Client: The target is a DUF3572 family protein from Pseudomonadota, possibly one domain of it. The site is a largely helical surface with adjoining loops.

Target sequence: MGNVISSSRELAASFDAKLNDEILAAHERDDRNALVELYRQAADREESRADLDGMCFFLTYAWIFALEMDHDLQEELCARLRAHGRVDE

Starting nanobody: EVQLLESGGGEVQPGGSLRLSCAASGFTFSFSFLSWYRQAPGKQREWVSYITRIGNTDYAESVKGRFTISRDNAKNTLYLQMSSLRAEDTAVYYCAKLGKGSLRVRDDDSYDVWGQGTLVTVKP

Predicted complex (target, then binder):
């Protein structure tokens, strides 16, 4: 039982539940390329709510997987984290 | 150097409209979180509106439905379209950029770069 957001705020949008399910499924099949994009989408979800801490939490996971996979999103994810002080220059 | 410069203020009749602009330089504008604030004479500076990197917005209750914040990333410019203006909207308006590491987006202490302000006067 971990996600206070999903339990306390009631996810009214089926989009939130679907994204969470897709992340879990990608973890189960070890699809790290999919995880880069899915965690980026989770970060965007939090950004749309001005939850900058939540955004950076998901950006960090997306960035770690992107580095592991040499993914095209590496530089964009790093730049977003840097803009919020989570990565030093 | 990071700079913000407001323009577009002036005198207007009640019920009128103005469009404020905020020209930005010295940082990656398209990744920024930006707000408008205002300060009326003798009052504390108050948050008016913010816009996220991707264009999501929120507004102070006193301006909802009358003010629209927007951004043009190609021109490095933040806008505030004001309509149905009232005497209570008379203030110096400031644009501000959210500081690195800041989390409280409606708290003026979270903003590290401010413009000099532009005066909006709504005639009584």
């Amino acid at each position: 039982m971990g996600n206070v957001i999903s339990s306390s705020r009631e996810l009214a949008a089926s989009f939130d539940a679907k994204l969470n399910d897709e992340i879990l499924a990608a973890h189960e099949r070890d699809d790290r390329n999919a995880l880069v994009e899915l965690y980026r989408q989770a970060a965007d979800r939090e950004e749309s709510r001005a939850d900058l801490d939540g955004m950076c939490f998901f950006l960090t996971y997306a960035w770690i997987f992107a580095l592991e996979m040499d993914h095209d999103l590496q530089e964009e994810l790093c730049a977003r984290l840097r803009a919020h002080g989570r990565v030093d220059e | 150097e990071v700079q913000l410069l407001e323009s577009g203020g002036g005198e207007v009749q009640p019920g009128g409209s103005l469009r404020l602009s905020c020209a930005a330089s010295g940082f990656t504008f398209s990744f920024s979180f930006l707000s408008w604030y205002r300060q009326a004479p003798g009052k504390q500076r108050e948050w008016v509106s913010y816009i996220t990197r991707i264009g999501n917005t929120d507004y102070a209750e006193s301006v909802k439905g009358r003010f629209t914040i927007s951004r043009d990333n190609a021109k490095n410019t933040l806008y505030l379209q004001m309509s149905s203006l009232r005497a209570e909207d008379t203030a110096v308006y400031y644009c501000a950029k959210l500081g690195k590491g800041s989390l409280r987006v409606r708290d003026d202490d979270s903003y590290d770069v401010w413009g000099q302000g532009t005066l909006v006067t709504v005639k009584p």

How do the two meet?

Consultant: With each chain numbered sequentially, without an antibody scheme, the binder's CDR1 lies against target Ala50, Leu52, Ala79 and Arg80. CDR2 faces the target's acidic Asp44 and Glu47, while CDR3 reaches target Leu52, Asp53, His84 and Gly85. All structures and binding outcomes here are predictions, with no affinity measurements behind them.

Client: What does the first step, K100R in CDR3, do?

Consultant: Predicted binding is essentially unchanged. Lysine rests against target His84 and Gly85. Arginine keeps the Gly85 contact, hydrogen-bonds to the target backbone at Arg82 and Val87, and forms a salt bridge with target Glu89. These additions bring no evident benefit, so lysine stays.

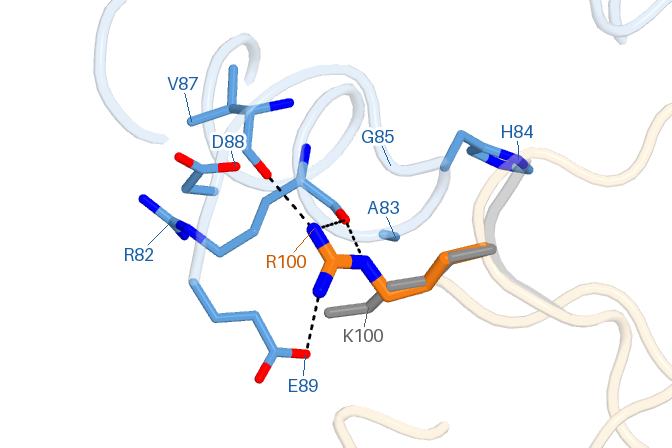
K100R near target Arg82, Gly85 and Glu89, with the old side chain gray, the new one orange and target residues blue. Here and below, any dashes link polar atoms that lie close in one sampled model; a bond that most other predictions lack is treated as absent in the text.

Client: And R53I, in CDR2?

Consultant: The predicted effect is strongly negative. Binder Arg53 forms salt bridges with target Asp44 and Glu47, despite the target's positive Arg80 nearby. With isoleucine, no reliable complex emerges, probably because those acids lose their partner.

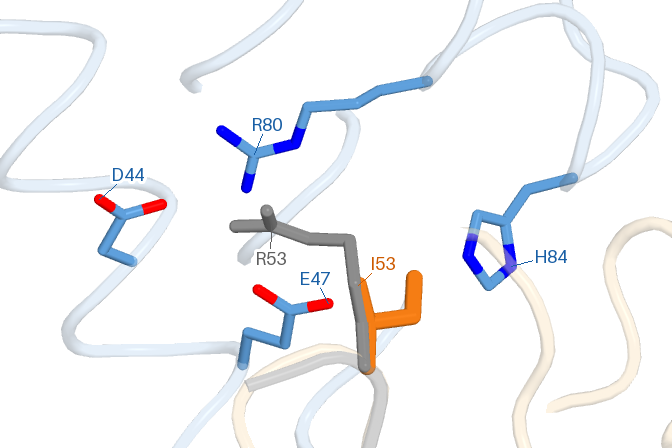
R53I laid onto the parent's pose, beside target Asp44, Glu47 and Arg80.

Client: What about G101V in CDR3?

Consultant: It is predicted to bind far worse. Glycine makes a backbone-to-backbone hydrogen bond with target His84, whereas the valine variant cannot be placed with confidence. Branching so near the backbone may disturb the loop's shape.

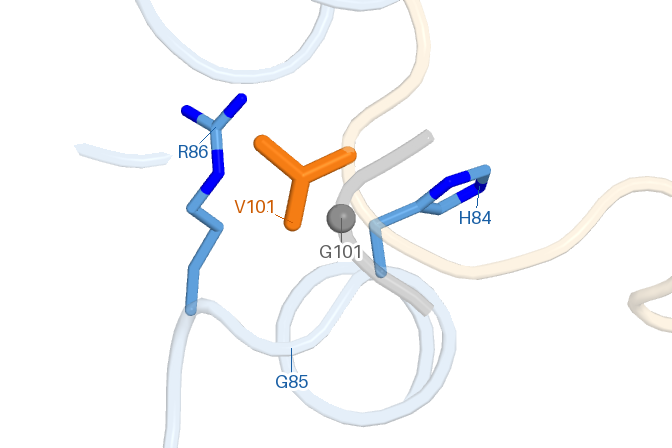
G101V beside target His84, Gly85 and Arg86.

Client: How does Y50E, in CDR2, fare?

Consultant: Predicted binding is greatly reduced. Tyrosine lies against target Ala50, and glutamate leaves the binding arrangement uncertain. Losing the ring's broad surface may be responsible.

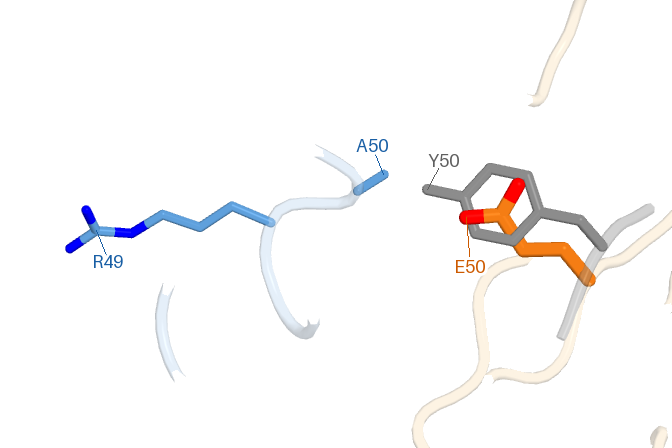
Y50E beside target Arg49 and Ala50.

Client: Back in CDR3, what does G101K do?

Consultant: It is predicted to be harmless, though glycine stays. The backbone bond to target His84 survives. Binder Phe33 gains contact with target Glu47 and His84, and binder Thr52 with target Glu47, while binder Leu103 loses target Leu52. Since lysine fits, valine's problem is probably its shape.

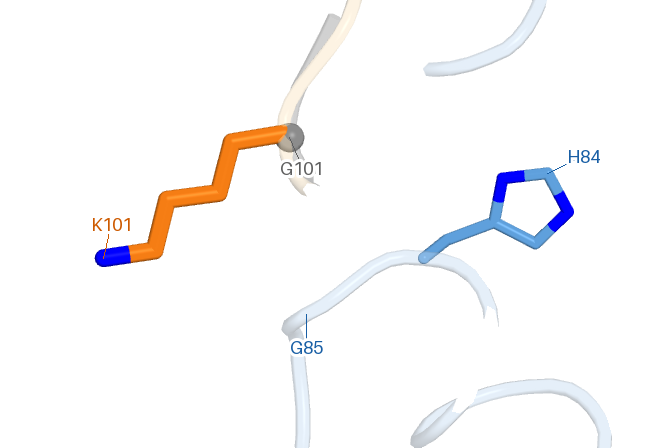
G101K beside target His84 and Gly85.

Client: And N56S in CDR2?

Consultant: Predicted binding is about the same. Either small polar side chain touches target Ser48. Binder Ile54 picks up contacts with target Glu47 and Ser48, without a clear gain, so the parent sequence keeps asparagine.

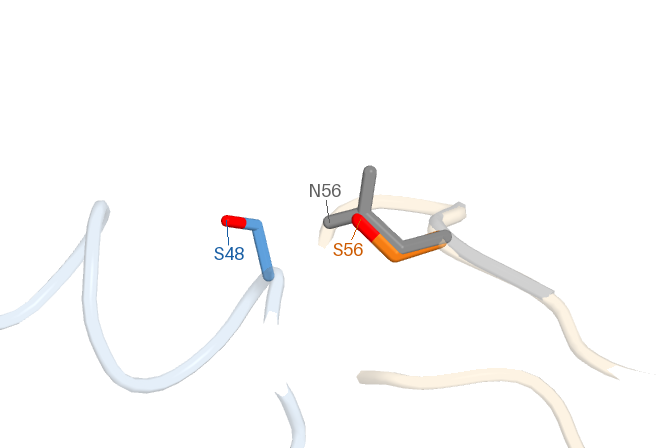
N56S beside target Ser48.

Client: What happens with L103R in CDR3?

Consultant: Predicted binding is improved, and this becomes the parent sequence. Leucine sits against target Leu52 and Asp53; arginine instead forms a salt bridge with that aspartate, plausibly a better match for an acid. Binder Phe33 also gains contact with target Glu47, Met55 and His84, which may contribute.

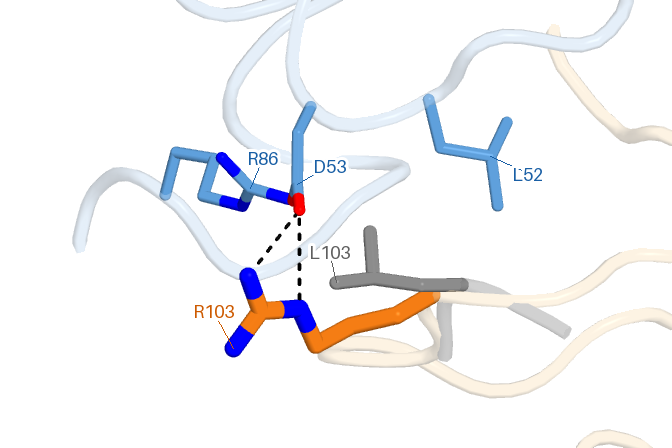
L103R near target Leu52, Asp53 and Arg86.

Client: How about T52K in CDR2?

Consultant: That mutation is predicted to be very harmful. In the parent sequence, threonine touches target Glu47 and hydrogen-bonds to it. Lysine yields no dependable placement. Although its charge complements glutamate, it is probably too long for this close contact.

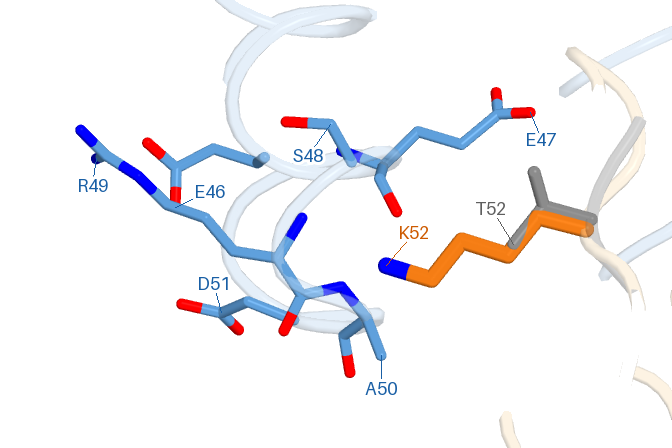
T52K laid onto the parent's pose, near target Glu47, Ser48 and Ala50.

Client: What does R104I do in CDR3?

Consultant: The predicted effect is neutral. Arginine and isoleucine both only graze target Leu52, which probably explains why such different chemistry matters so little. Arginine stays.

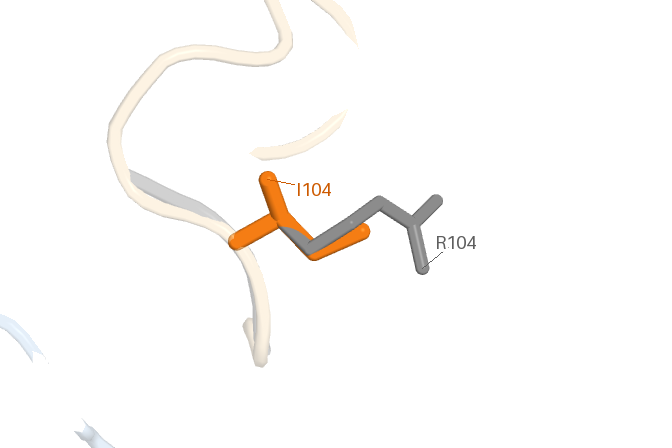
R104I, with no target residue near enough to be drawn.

Client: And the step to I54L, in CDR2?

Consultant: It is predicted to be helpful and is carried forward. Isoleucine contacts target Glu47 and makes a backbone hydrogen bond to it. Leucine keeps both interactions and also reaches target Asp44. Moving the branch one carbon outward seems to fit this helix better.

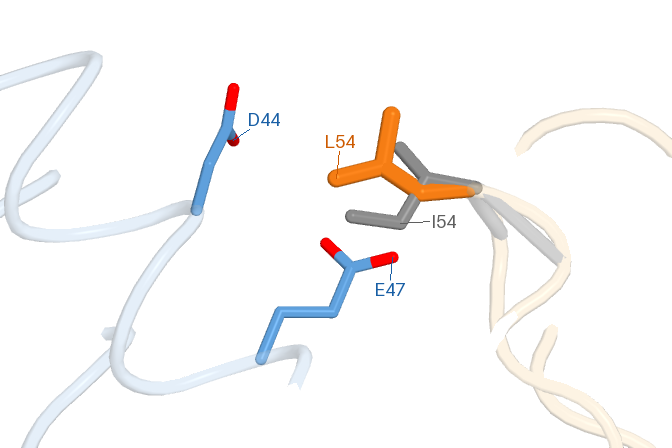
I54L beside target Asp44 and Glu47.

Client: What about Y50N in CDR2?

Consultant: This variant is predicted to bind much worse. Tyrosine's contact with target Ala50 gives way to a complex too uncertain to interpret. Neutral asparagine suffers as glutamate does, suggesting that losing the large aromatic side chain is the shared problem.

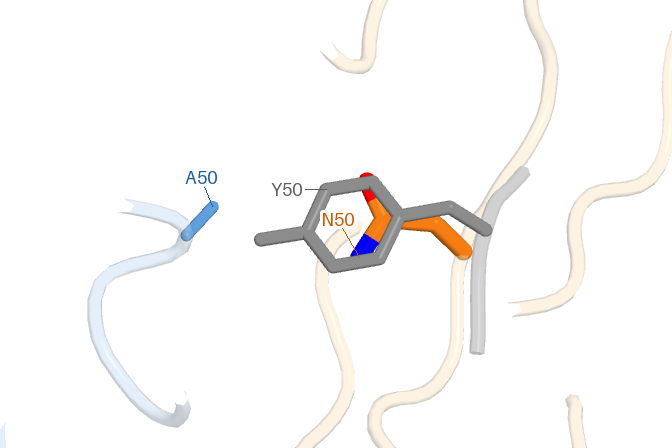
Y50N beside target Ala50.

Client: Turning to CDR1, how does F31A do?

Consultant: Predicted binding is reduced. Phenylalanine covers target Ala79 and Arg80, while alanine merely brushes target Ala83. A methyl group is apparently too small for this stretch of helix.

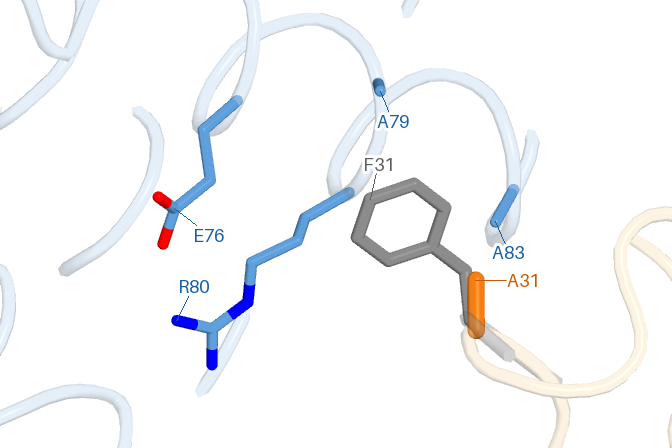
F31A near target Ala79, Arg80 and Ala83.

Client: What does R53L do in CDR2?

Consultant: It is predicted to be highly harmful. The salt bridges to target Asp44 and Glu47 vanish, and the binder settles differently, with leucine against target Asn20. Both hydrophobic replacements suggest that arginine's charge anchors the binder.

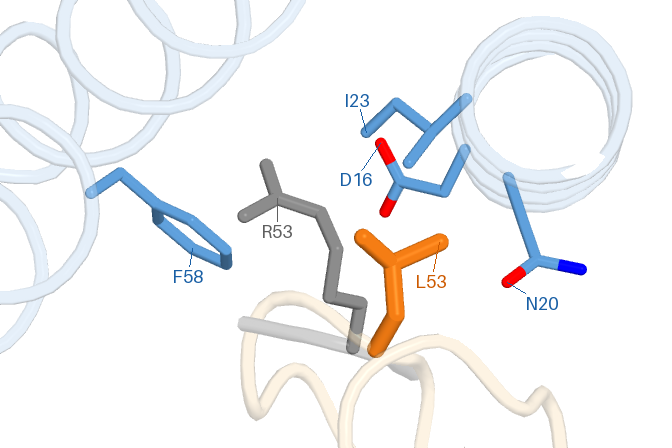
R53L with the old binder laid onto the new pose, near target Asp16, Asn20, Ile23 and Phe58.

Client: And R103H in CDR3?

Consultant: The predicted effect is sharply negative. Histidine, shorter and mostly uncharged, still touches target Asp53, but the salt bridge disappears. Binder Phe33 also loses target Glu47, Met55 and His84, gaining only target Ala50. Arginine may therefore help seat the wider interface, and it stays.

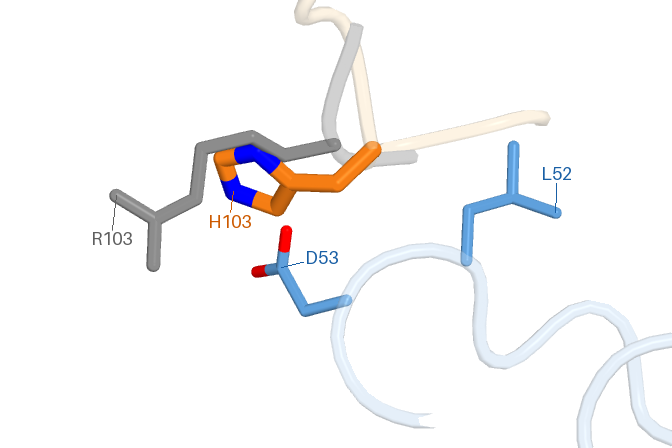
R103H beside target Leu52 and Asp53.

Client: How does F31L fare in CDR1?

Consultant: It is predicted to bind better and joins the parent sequence. Leucine keeps phenylalanine's contact with target Ala79 but drops target Arg80. Contacts alone do not explain the gain; given alanine's result, a medium-sized hydrophobic group may fit best.

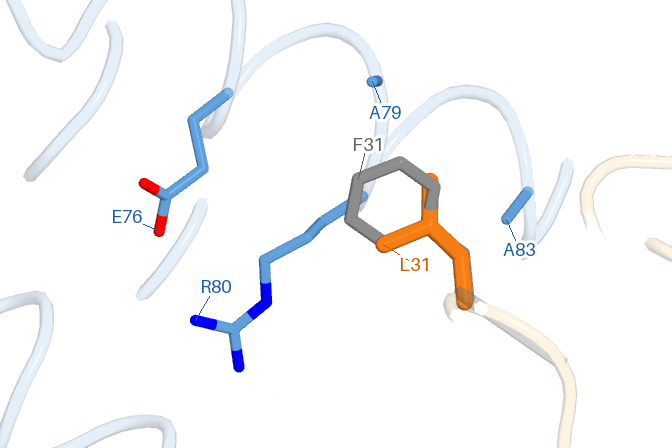
F31L near target Ala79, Arg80 and Ala83.

Client: And L98Y in CDR3?

Consultant: Predicted binding is severely reduced, so leucine stays. Both side chains meet target Leu52, and tyrosine also reaches target His84. However, binder Arg53 loses its packing against target Glu47, and binder Lys100 against target His84, suggesting that the bulkier ring displaces useful contacts.

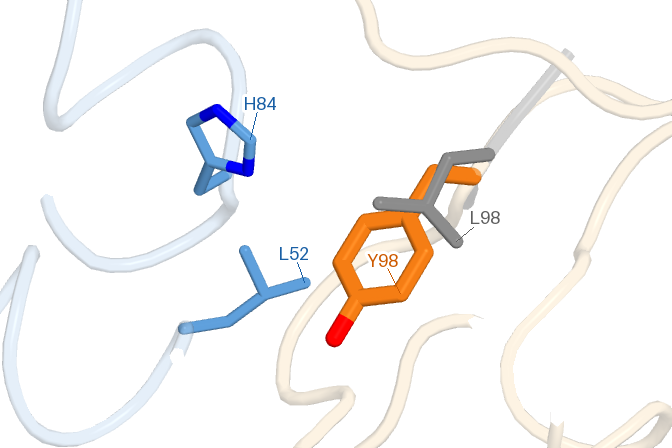
L98Y beside target Leu52 and His84.

Client: Which variant ranks highest overall?

Consultant: F31L+I54L+L103R, which has a confidently modelled interface and is predicted to bind far better than the start.

Final sequence: EVQLLESGGGEVQPGGSLRLSCAASGFTFSLSFLSWYRQAPGKQREWVSYITRLGNTDYAESVKGRFTISRDNAKNTLYLQMSSLRAEDTAVYYCAKLGKGSRRVRDDDSYDVWGQGTLVTVKP

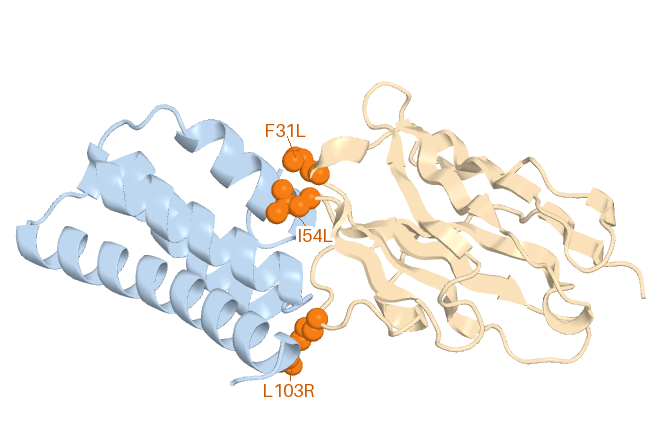
The whole final complex, target pale blue and binder pale orange, with the F31L+I54L+L103R side chains as orange spheres.

Client: What does this target want from a binder?

Consultant: The predictions favor arginines facing its acids: binder Arg53 at target Asp44 and Glu47, and binder Arg103 at target Asp53. Around them, they favor leucines at binder positions 31, 54 and 98, along with the binder's aromatic Tyr50 and short, hydrogen-bonding Thr52. Binder Phe33 packs broadly, though no mutation tests it, and the backbone of binder Gly101 bonds to target His84. Binder positions 56, 100 and 104 tolerate the replacements tried.

The predictions argue against removing either anchoring arginine, putting smaller polar residues at binder position 50, or introducing alanine at 31, lysine at 52, tyrosine at 98 or valine at 101.